# Fitting an antibody to a single-stranded DNA-binding protein

The target is a single-stranded DNA-binding protein from Hydrogenophaga sp., and the binder is an antibody Fv, made of paired heavy-chain and light-chain variable domains.

Target sequence: MNNVIVIQRHAHLAGAVKLEFVKGREGQLARAVLTAISNQYRGRGEEREERSIAIRWTLWGTQAEHAAEYLGKGSHVNLLGRVHNTQYQDSEGREVHGLEFTAEDIDYLDSKAKREARRARHSAHSAHNQARSKRQPAHA

Starting design: VH: QVQLQQSDAELVKPGASVKISCKASGYTNEVIFIHWAKQKPEQGLEWIGYIVLQTGTTKYNEKFKGKATLTADKSSSTAYMQLNSLTSEDSAVYFCKRGIKSHWGQGTTLTVSS VL: DIQMTQSPASLSVSVGETVTITCRASENVNKNVAWYQQKQGKSPQLLVYAAKNLGDGVPSRFSGSGSGTQYSLKINSLQSEDFGSYYCQHHYSHPQTFGGGTRLEIK

Computed backbone of the complex, before any changes:
Amino acid sequence: MNNVIVIQRHAHLAGAVKLEFVKGREGQLARAVLTAISNQYRGRGEEREERSIAIRWTLWGTQAEHAAEYLGKGSHVNLLGRVHNTQYQDSEGREVHGLEFTAEDIDYLDSKAKREARRARHSAHSAHNQARSKRQPAHA
Amino acid sequence: QVQLQQSDAELVKPGASVKISCKASGYTNEVIFIHWAKQKPEQGLEWIGYIVLQTGTTKYNEKFKGKATLTADKSSSTAYMQLNSLTSEDSAVYFCKRGIKSHWGQGTTLTVSS
Amino acid sequence: DIQMTQSPASLSVSVGETVTITCRASENVNKNVAWYQQKQGKSPQLLVYAAKNLGDGVPSRFSGSGSGTQYSLKINSLQSEDFGSYYCQHHYSHPQTFGGGTRLEIK
């Protein structure tokens, strides 16, 4: 039974799904990692600003295979899953705490019309946005 | 935009082997799963297995282990299915398809006849 | 193995009618169901993936639904080009079993 449920609605994949196969109990087990970006609005009225929230999701097994087959950069999804605390030591021996998100269900929101509109916007806006906003993500 | 082109129909004798090809074309950065299915007249479809073109990773329906061998040539984006020790029960149309969401190949008819 | 029981096996209907085809999985497949249309002598073509999502180029008169073990494909206002065979498939686990098929014929 899961005490913490995480839902990221109306997210778009930042890039391709990264798929690998690892040794499992019954042979090769699929593991996929994808980063989903959703937008959040802060403030009111015309002073409202938009901020992106990115979550790195891990998937396992047949769900990982499906994600790799169904999804790609810009895919529109809802994700539902759970979160797990992580702890590891960095290269300087310091203890680092974090969160790992494991997806349990993915709702696919793309339609033909939306995919074609997204492709047209992506082509036009990528050149402009790349010129405008290349900053290192030094804050979270 | 991805197209799958299968090799031509085959007429072979019992006991022989055959190798059916499935060439994927079209640019993609995605991982490519090539699935294979068998369709006998009036018996519907059976899933044989898949191969991942990039890694050569395979999964098989247990019914087809020993009968079918899936391989891939990454440089030519071509998947292959070899069928061994052919009998009349292997006469069917064999399809490849890219993933679950994508297109099917045109099919390759295999006739095993003495 | 998870079995997909598809019904009806055949159906004779007129253009303009609404048709529902069903698939019952022997175990929960958690919406991992695809639907295909196959015209005689042709390859199957995807209609629905992940139970409810239309494939590229599929007319909106097609819709998929269901969860758990029960899934349906609905065709509203049938057109003459819709006749042929229809198959469901689960892809929840291996092997990825197909339903037995439904032959849709026009009166």
């Amino acid at each position: 039974m899961n005490n913490v449920i995480v839902i990221q609605r109306h997210a778009h994949l930042a890039g391709a799904v990264k798929l690998e196969f690892v040794k499992g109990r019954e042979g090769q087990l699929a593991r996929a990692v994808l980063t989903a970006i959703s937008n959040q609005y802060r403030g009111r009225g015309e002073e409202r600003e938009e901020r992106s929230i990115a979550i790195r999701w891990t998937l396992w097994g047949t769900q990982a295979e499906h994600a790799a087959e169904y999804l790609g950069k810009g895919s529109h999804v809802n994700l539902l899953g759970r979160v797990h605390n992580t702890q590891y030591q960095d290269s300087e021996g310091r203890e680092v705490h974090g969160l790992e998100f494991t997806a349990e269900d993915i709702d696919y929101l793309d339609s033909k019309a939306k995919r074609e509109a997204r492709r047209a916007r992506h082509s036009a806006h990528s050149a402009h946005n790349q010129a405008r906003s290349k900053r290192q993500p030094a804050h979270a | 935009q991805v197209q799958l082109q299968q090799s031509d129909a085959e007429l072979v004798k019992p006991g022989a082997s055959v190798k059916i090809s499935c060439k994927a074309s079209g640019y993609t950065n995605e991982v490519i799963f090539i699935h294979w299915a068998k369709q006998k007249p009036e018996q519907g479809l059976e899933w044989i297995g898949y191969i991942v073109l990039q890694t050569g990773t395979t999964k098989y329906n247990e019914k087809f282990k020993g009968k079918a061998t899936l391989t891939a040539d990454k440089s030519s984006s071509t998947a292959y299915m070899q069928l061994n020790s052919l009998t009349s029960e292997d006469s069917a149309v064999y399809f490849c398809k890219r993933g679950i969401k994508s297109h099917w190949g045109q099919g390759t008819t295999l006739t095993v006849s003495s | 193995d998870i079995q997909m029981t598809q019904s009806p096996a055949s159906l004779s209907v007129s253009v303009g009618e609404t048709v529902t085809i069903t698939c019952r999985a022997s175990e929960n497949v958690n919406k991992n169901v695809a639907w295909y249309q196959q015209k005689q002598g042709k390859s199957p073509q995807l209609l629905v993936y992940a139970a409810k999502n239309l494939g590229d180029g599929v007319p909106s008169r097609f819709s998929g639904s269901g969860s758990g073990t029960q899934y349906s494909l609905k065709i509203n206002s049938l057109q003459s080009e819709d006749f042929g065979s229809y198959y469901c498939q689960h892809h929840y686990s291996h092997p990825q079993t197909f339903g037995g098929g439904t032959r849709l014929e026009i009166k």

The site includes a helix bearing target Thr62, Glu65, His66, Glu69 and Tyr70. Nearby strands contribute target Leu19, Phe21 and Gln28, along with Asp105, Asp107 and Tyr108. Numbering runs sequentially along each chain and follows no antibody scheme.

All structures and binding outcomes here are computed predictions, not measurements. Each trial alters the current lead, the best design so far, and its substitutions carry forward only if the variant takes over.

1. Is the target predicted to be bound less tightly after heavy-chain H35F? Yes, less tightly. Heavy-chain His35 makes a hydrogen bond to target Glu69, which a phenylalanine side chain cannot do. Leaving that carboxylate without its partner is a plausible cost, although the variant has no reliable pose to confirm it.

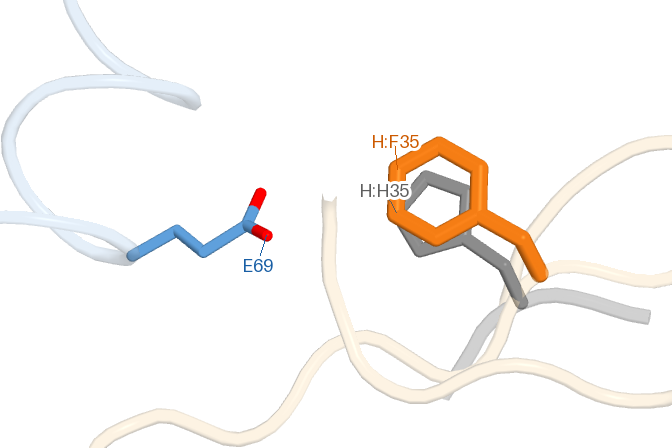
Heavy-chain H35F beside target Glu69, with the old side chain in gray, the new one in orange and the target in blue. Here and below, any dashes link polar atoms that lie close in one sampled model; some don't hold up in repeat predictions, and the text doesn't count them.

2. Is modelled binding worse or better with heavy-chain Y50E/I100F and light-chain D56E? Far worse. In the current lead, heavy-chain Tyr50 lies against target Glu65 and hydrogen-bonds to it, heavy-chain Ile100 rests on target His66 and Tyr70, and light-chain Asp56 has no consistent contact. The variant cannot be placed reliably. A new glutamate facing target Glu65 may be repelled, but that substitution is not tested alone.

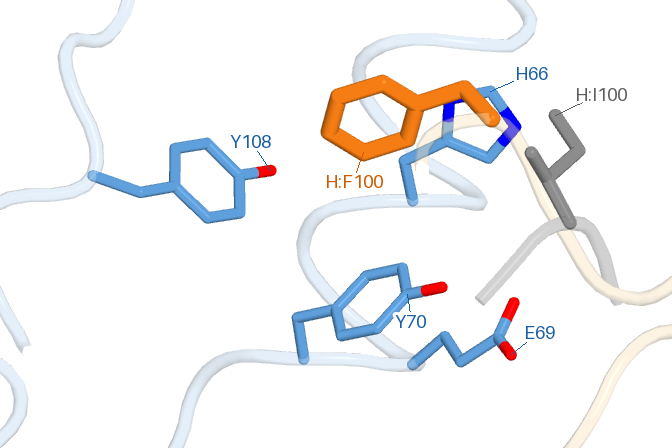
Heavy-chain I100F with target His66, Glu69, Tyr70 and Tyr108.

3. Does predicted binding rise after light-chain A50F? Yes, it rises. The small alanine only grazes target Tyr108, whereas phenylalanine settles against both Tyr108 and His66, probably filling space beside their rings. The backbone of heavy-chain Gly99 also gains a hydrogen bond to target Glu69. This variant becomes the current lead.

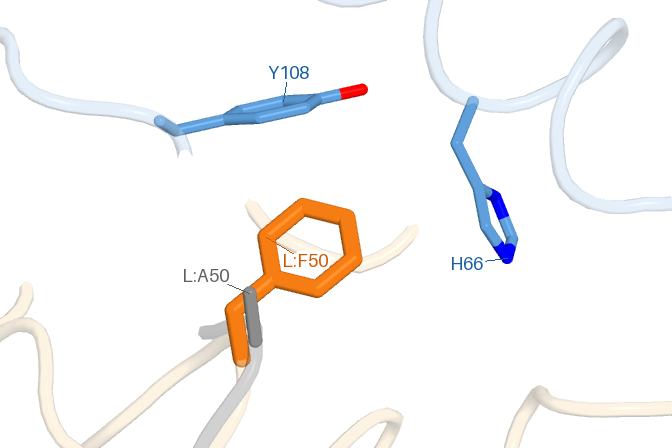
Light-chain A50F with target His66 and Tyr108.

4. Does heavy-chain N29H with light-chain N30Y/F50Y give the target a stronger predicted partner than the current lead? No, a weaker one. Heavy-chain His29 keeps the hydrogen bond to the backbone of target Glu69 and adds contact with Tyr70. However, light-chain Tyr30 loses a faint touch on target Glu104 and Asp105, and light-chain Tyr50 loses the packing against target His66 and Tyr108. The backbone hydrogen bond of light-chain His91 also moves from target His66 to Thr62. The extra hydroxyl at light-chain position 50 may fit poorly, though the effects cannot be separated.

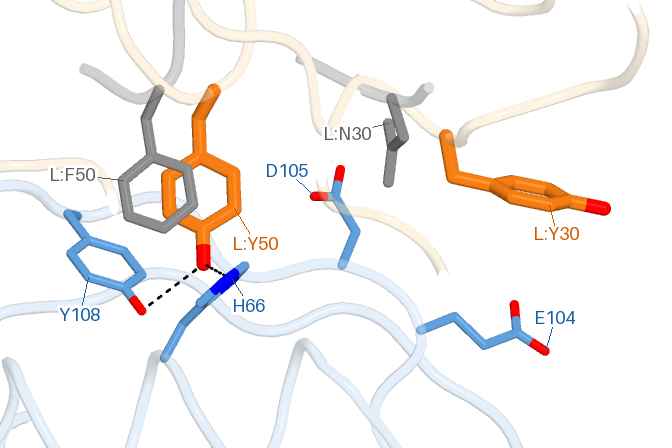
Light-chain N30Y/F50Y with target His66, Glu104, Asp105 and Tyr108.

5. Is heavy-chain Y50R/V52N with light-chain S93I expected to strengthen, weaken or preserve binding? Weaken it greatly, by this estimate. The heavy chain gives up the tyrosine that bonds to target Glu65 and the valine that meets target Phe21, while the replaced light-chain serine only brushes target Thr62. No dependable pose emerges. Arginine complements glutamate in charge, but perhaps cannot reproduce the tyrosine's fit, and polar asparagine may suit a phenyl ring less well than valine does.

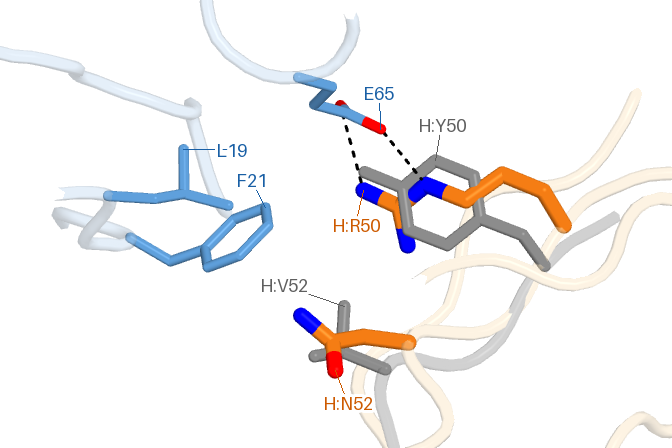
Heavy-chain Y50R/V52N with target Leu19, Phe21 and Glu65.

6. Does heavy-chain N29L/Y50E/R98Q weaken or strengthen computed binding? It weakens it sharply. Beforehand, heavy-chain Asn29 bonds to the backbone of target Glu69, heavy-chain Arg98 skims the same residue, and heavy-chain Tyr50 holds target Glu65. The new contacts are uncertain, but removing a positive charge and adding a negative one probably suits this acidic helix poorly.

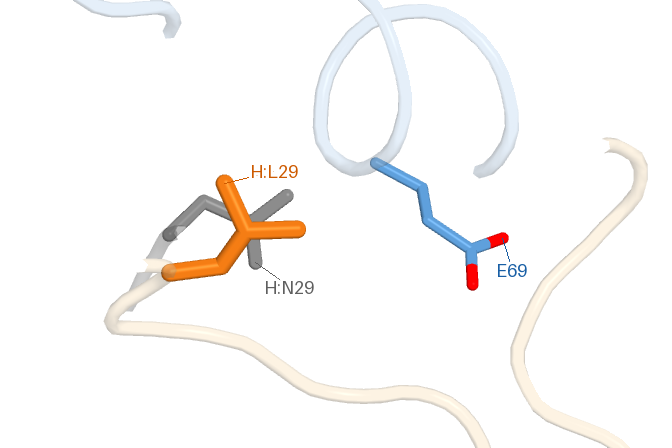
Heavy-chain N29L near target Glu69, with the variant laid onto the earlier design's pose.

7. Is the target predicted to be held less tightly after heavy-chain F33W? Yes, less tightly. Phenylalanine touches target Leu19, Phe21, Glu65 and Glu69, spanning strand and helix, and tryptophan keeps all of these except Phe21. Light-chain His94 also loses its hydrogen bond to target Glu65. These losses seem to outweigh a new salt bridge between light-chain Lys31 and target Asp105.

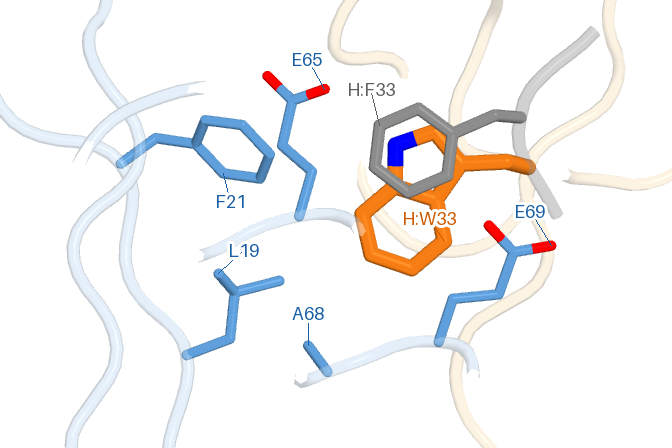
Heavy-chain F33W with target Leu19, Phe21, Glu65, Ala68 and Glu69.

8. Is predicted binding worse or better with heavy-chain F33V and light-chain N30D/N32K? Much worse. Valine is probably too short to span strand and helix as heavy-chain Phe33 does. The light-chain asparagines make only glancing contacts, Asn30 with target Glu104 and Asp105 and Asn32 with target His66, and an aspartate near those acids could be repelled. Without a trustworthy pose, both explanations remain guesses.

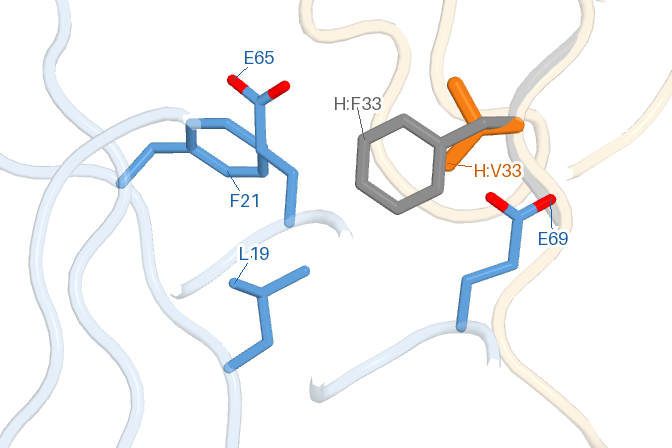
Heavy-chain F33V, overlaid on the earlier design's pose, with target Leu19, Phe21, Glu65 and Glu69.

9. Does modelled binding rise after light-chain Y92K? No, it stays about flat. This position hydrogen-bonds to target Thr62 through its backbone both before and after, which likely explains why such a different side chain is tolerated. Heavy-chain Ile100 slips off target Tyr70 at little apparent cost. The current lead is unchanged.

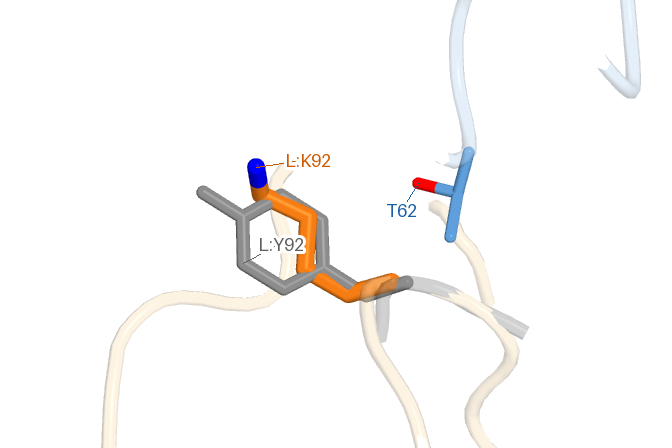
Light-chain Y92K with target Thr62.

10. Does heavy-chain T55F give the target a stronger predicted partner? No, a roughly equivalent one. Threonine has no lasting contact with the target, while phenylalanine reaches target Leu19 and Phe21. The contacts do not explain why this added hydrophobic packing brings no gain, and the current lead stays.

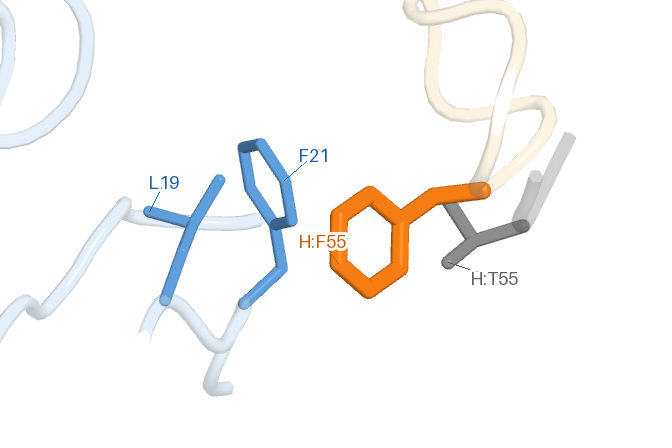
Heavy-chain T55F with target Leu19 and Phe21.

11. Is heavy-chain Y50D/T57A with light-chain F50Y expected to strengthen, weaken or preserve binding? Weaken it severely, by this estimate. Each replaced residue has a job: heavy-chain Tyr50 bonds to target Glu65, heavy-chain Thr57 leans on target Phe21, and light-chain Phe50 meets target His66 and Tyr108. The variant's placement is unresolved, but an acid facing target Glu65 is again a suspect.

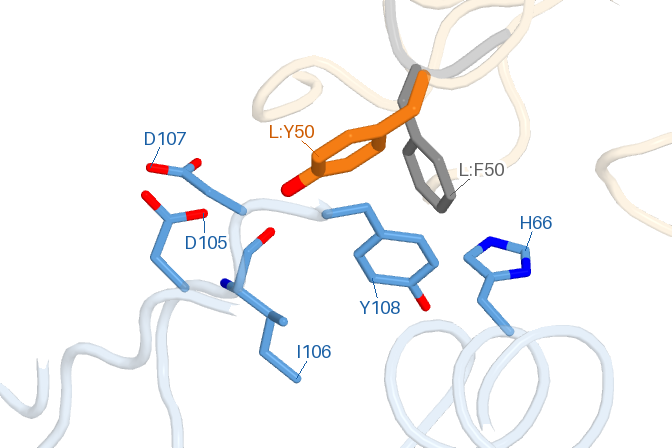
Light-chain F50Y, overlaid on the earlier design's pose, with target His66, Asp105, Ile106, Asp107 and Tyr108.

12. Does heavy-chain F33K/T57F with light-chain F50Y weaken or strengthen predicted binding? It weakens it greatly. Lysine might pair with target Glu65 or Glu69, but it lacks the ring that heavy-chain Phe33 lays against target Leu19 and Phe21. The other substitutions alter residues touching target Phe21, His66 and Tyr108. With no convincing pose, the loss cannot be assigned to any one of them.

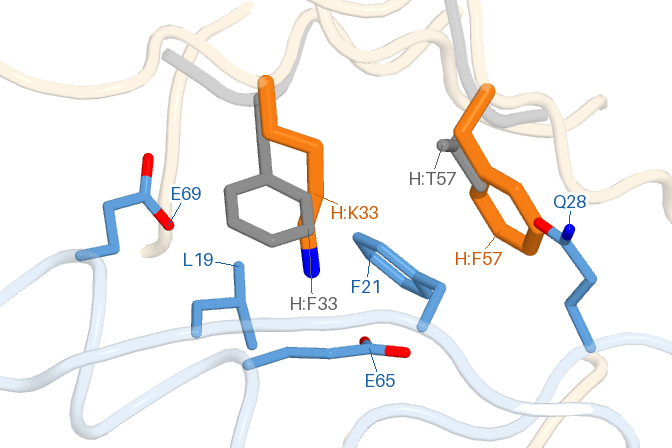
Heavy-chain F33K/T57F, overlaid on the earlier design's pose, with target Leu19, Phe21, Gln28, Glu65 and Glu69.

13. Is the target predicted to be bound less tightly after heavy-chain F33H/G99Y and light-chain F50R? Yes, far less tightly. More polar residues replace the phenylalanines that cover target Leu19 and Phe21 on one side and His66 and Tyr108 on the other. Tyrosine may also crowd the loop where the backbone of heavy-chain Gly99 bonds to target Glu69, though the new arrangement is too uncertain to tell.

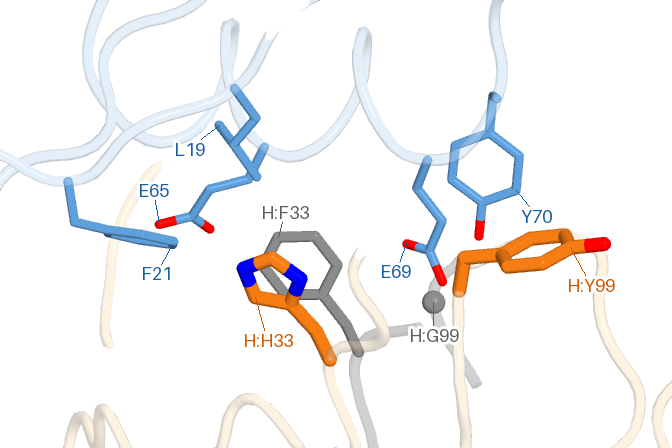
Heavy-chain F33H/G99Y, overlaid on the earlier design's pose, with target Leu19, Phe21, Glu65, Glu69 and Tyr70.

14. Is computed binding worse or better with heavy-chain F33R/R98M/I100W? Far worse. The broad packing of heavy-chain Phe33 is again at stake, along with the light touch of heavy-chain Arg98 on target Glu69. Tryptophan may be too bulky where heavy-chain Ile100 fits against target His66 and Tyr70. No reliable pose is available to distinguish these possibilities.

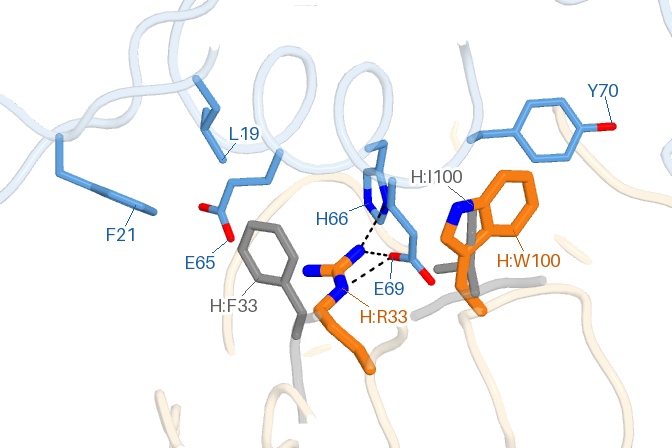
Heavy-chain F33R/I100W with target Leu19, Phe21, Glu65, His66, Glu69 and Tyr70.

15. Does predicted binding rise after light-chain Y92K/H94Y/Q96F? Yes, it rises. Light-chain Lys92 keeps the backbone bond to target Thr62, and light-chain Tyr94, like the histidine before it, touches target Thr62 and bonds to Glu65. Light-chain Phe96 now presses against target Thr62, where glutamine had no stable contact, so fuller coverage of that threonine may help. Elsewhere, heavy-chain Thr57 gains contact with target Gln28 and heavy-chain Gly99 loses its bond to target Glu69. Target His66 loses its packing with light-chain Phe50 and a hydrogen bond with light-chain His91. All three substitutions enter the current lead.

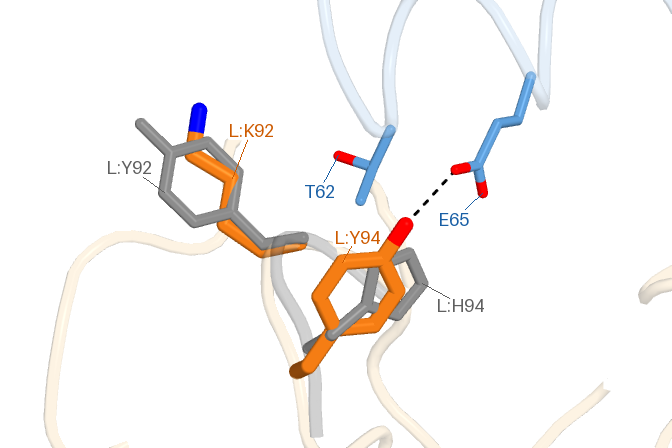
Light-chain Y92K/H94Y with target Thr62 and Glu65.

16. Does light-chain F96I give the target a stronger modelled partner? No, a weaker one. Isoleucine fails to keep phenylalanine's contact with target Thr62, although light-chain Phe50 regains target His66. Since this substitution comes alone, it suggests that the ring's reach or shape matters and that hydrophobicity is not enough.

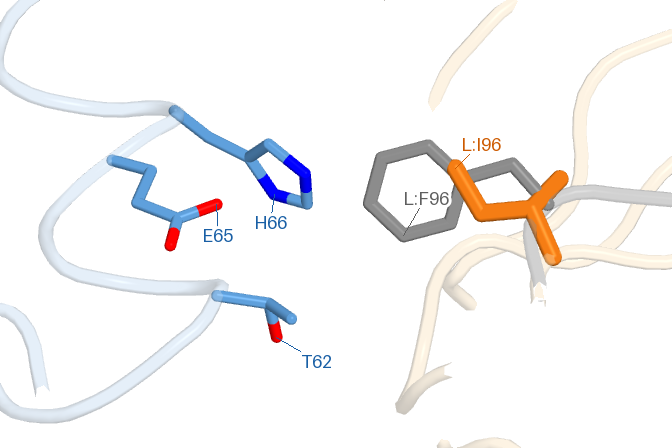
Light-chain F96I with target Thr62, Glu65 and His66.

17. Is heavy-chain F33W/T55F with light-chain K31R expected to strengthen, weaken or preserve binding? Strengthen it, by this estimate. Heavy-chain Trp33 again lets go of target Phe21 while keeping Leu19 and Glu65. This time heavy-chain Phe55 covers target Leu19, Glu20 and Phe21, where threonine only grazed Phe21, and may make up that loss. Light-chain Arg31 turns lysine's marginal contact with target Asp105 into salt bridges with Asp105 and Asp107, and light-chain Leu54 gains contact with target Lys112. No single substitution can take the credit, and all three are kept.

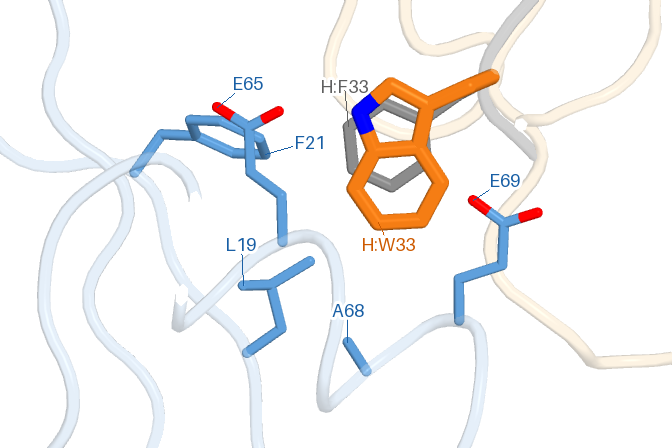
Heavy-chain F33W with target Leu19, Phe21, Glu65, Ala68 and Glu69.

The best design overall comes from trial 17 and carries heavy-chain F33W/T55F and light-chain K31R/A50F/Y92K/H94Y/Q96F. It is predicted to bind far better than the starting design, with a confidently modelled interface.

Final design: VH: QVQLQQSDAELVKPGASVKISCKASGYTNEVIWIHWAKQKPEQGLEWIGYIVLQFGTTKYNEKFKGKATLTADKSSSTAYMQLNSLTSEDSAVYFCKRGIKSHWGQGTTLTVSS VL: DIQMTQSPASLSVSVGETVTITCRASENVNRNVAWYQQKQGKSPQLLVYFAKNLGDGVPSRFSGSGSGTQYSLKINSLQSEDFGSYYCQHHKSYPFTFGGGTRLEIK

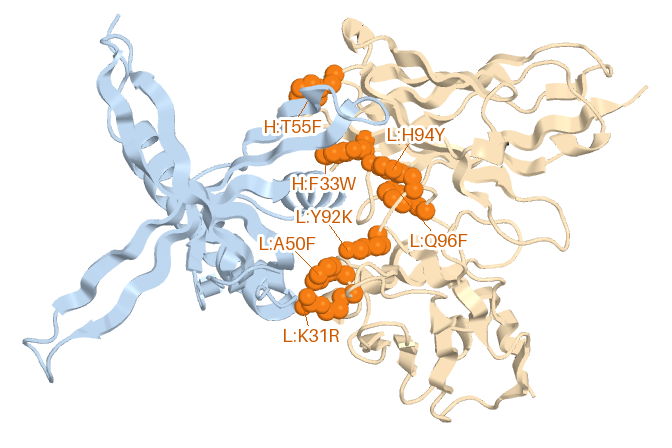
The whole final complex, with the target in pale blue, the binder in pale orange and the side chains that differ from the start as orange spheres.

For this target, the predictions favor hydrogen bonds to the helix, surrounded by aromatic packing. Target Glu65 takes bonds from heavy-chain Tyr50 and light-chain Tyr94, while target Glu69 meets the backbone of heavy-chain Ile100 and Lys101. Phenylalanine is favored over alanine at light-chain position 50, beside target Tyr70 and Tyr108, and over isoleucine at light-chain position 96, against target Thr62. Light-chain position 92 works through its backbone and accepts tyrosine or lysine.

On the strands, the predictions favor hydrophobic cover for target Leu19 and Phe21, supplied by heavy-chain Val31, Trp33, Val52 and Phe55, and a positive side chain, light-chain Arg31, facing target Asp105 and Asp107. Context matters here, since heavy-chain F33W loses alone yet belongs to the best combination.

The predictions argue against phenylalanine in place of heavy-chain His35. On the less direct evidence of combined substitutions, they also disfavor charged residues at heavy-chain position 50, small or polar ones at heavy-chain position 33, large rings at heavy-chain position 100, and tyrosine or arginine in place of light-chain Phe50.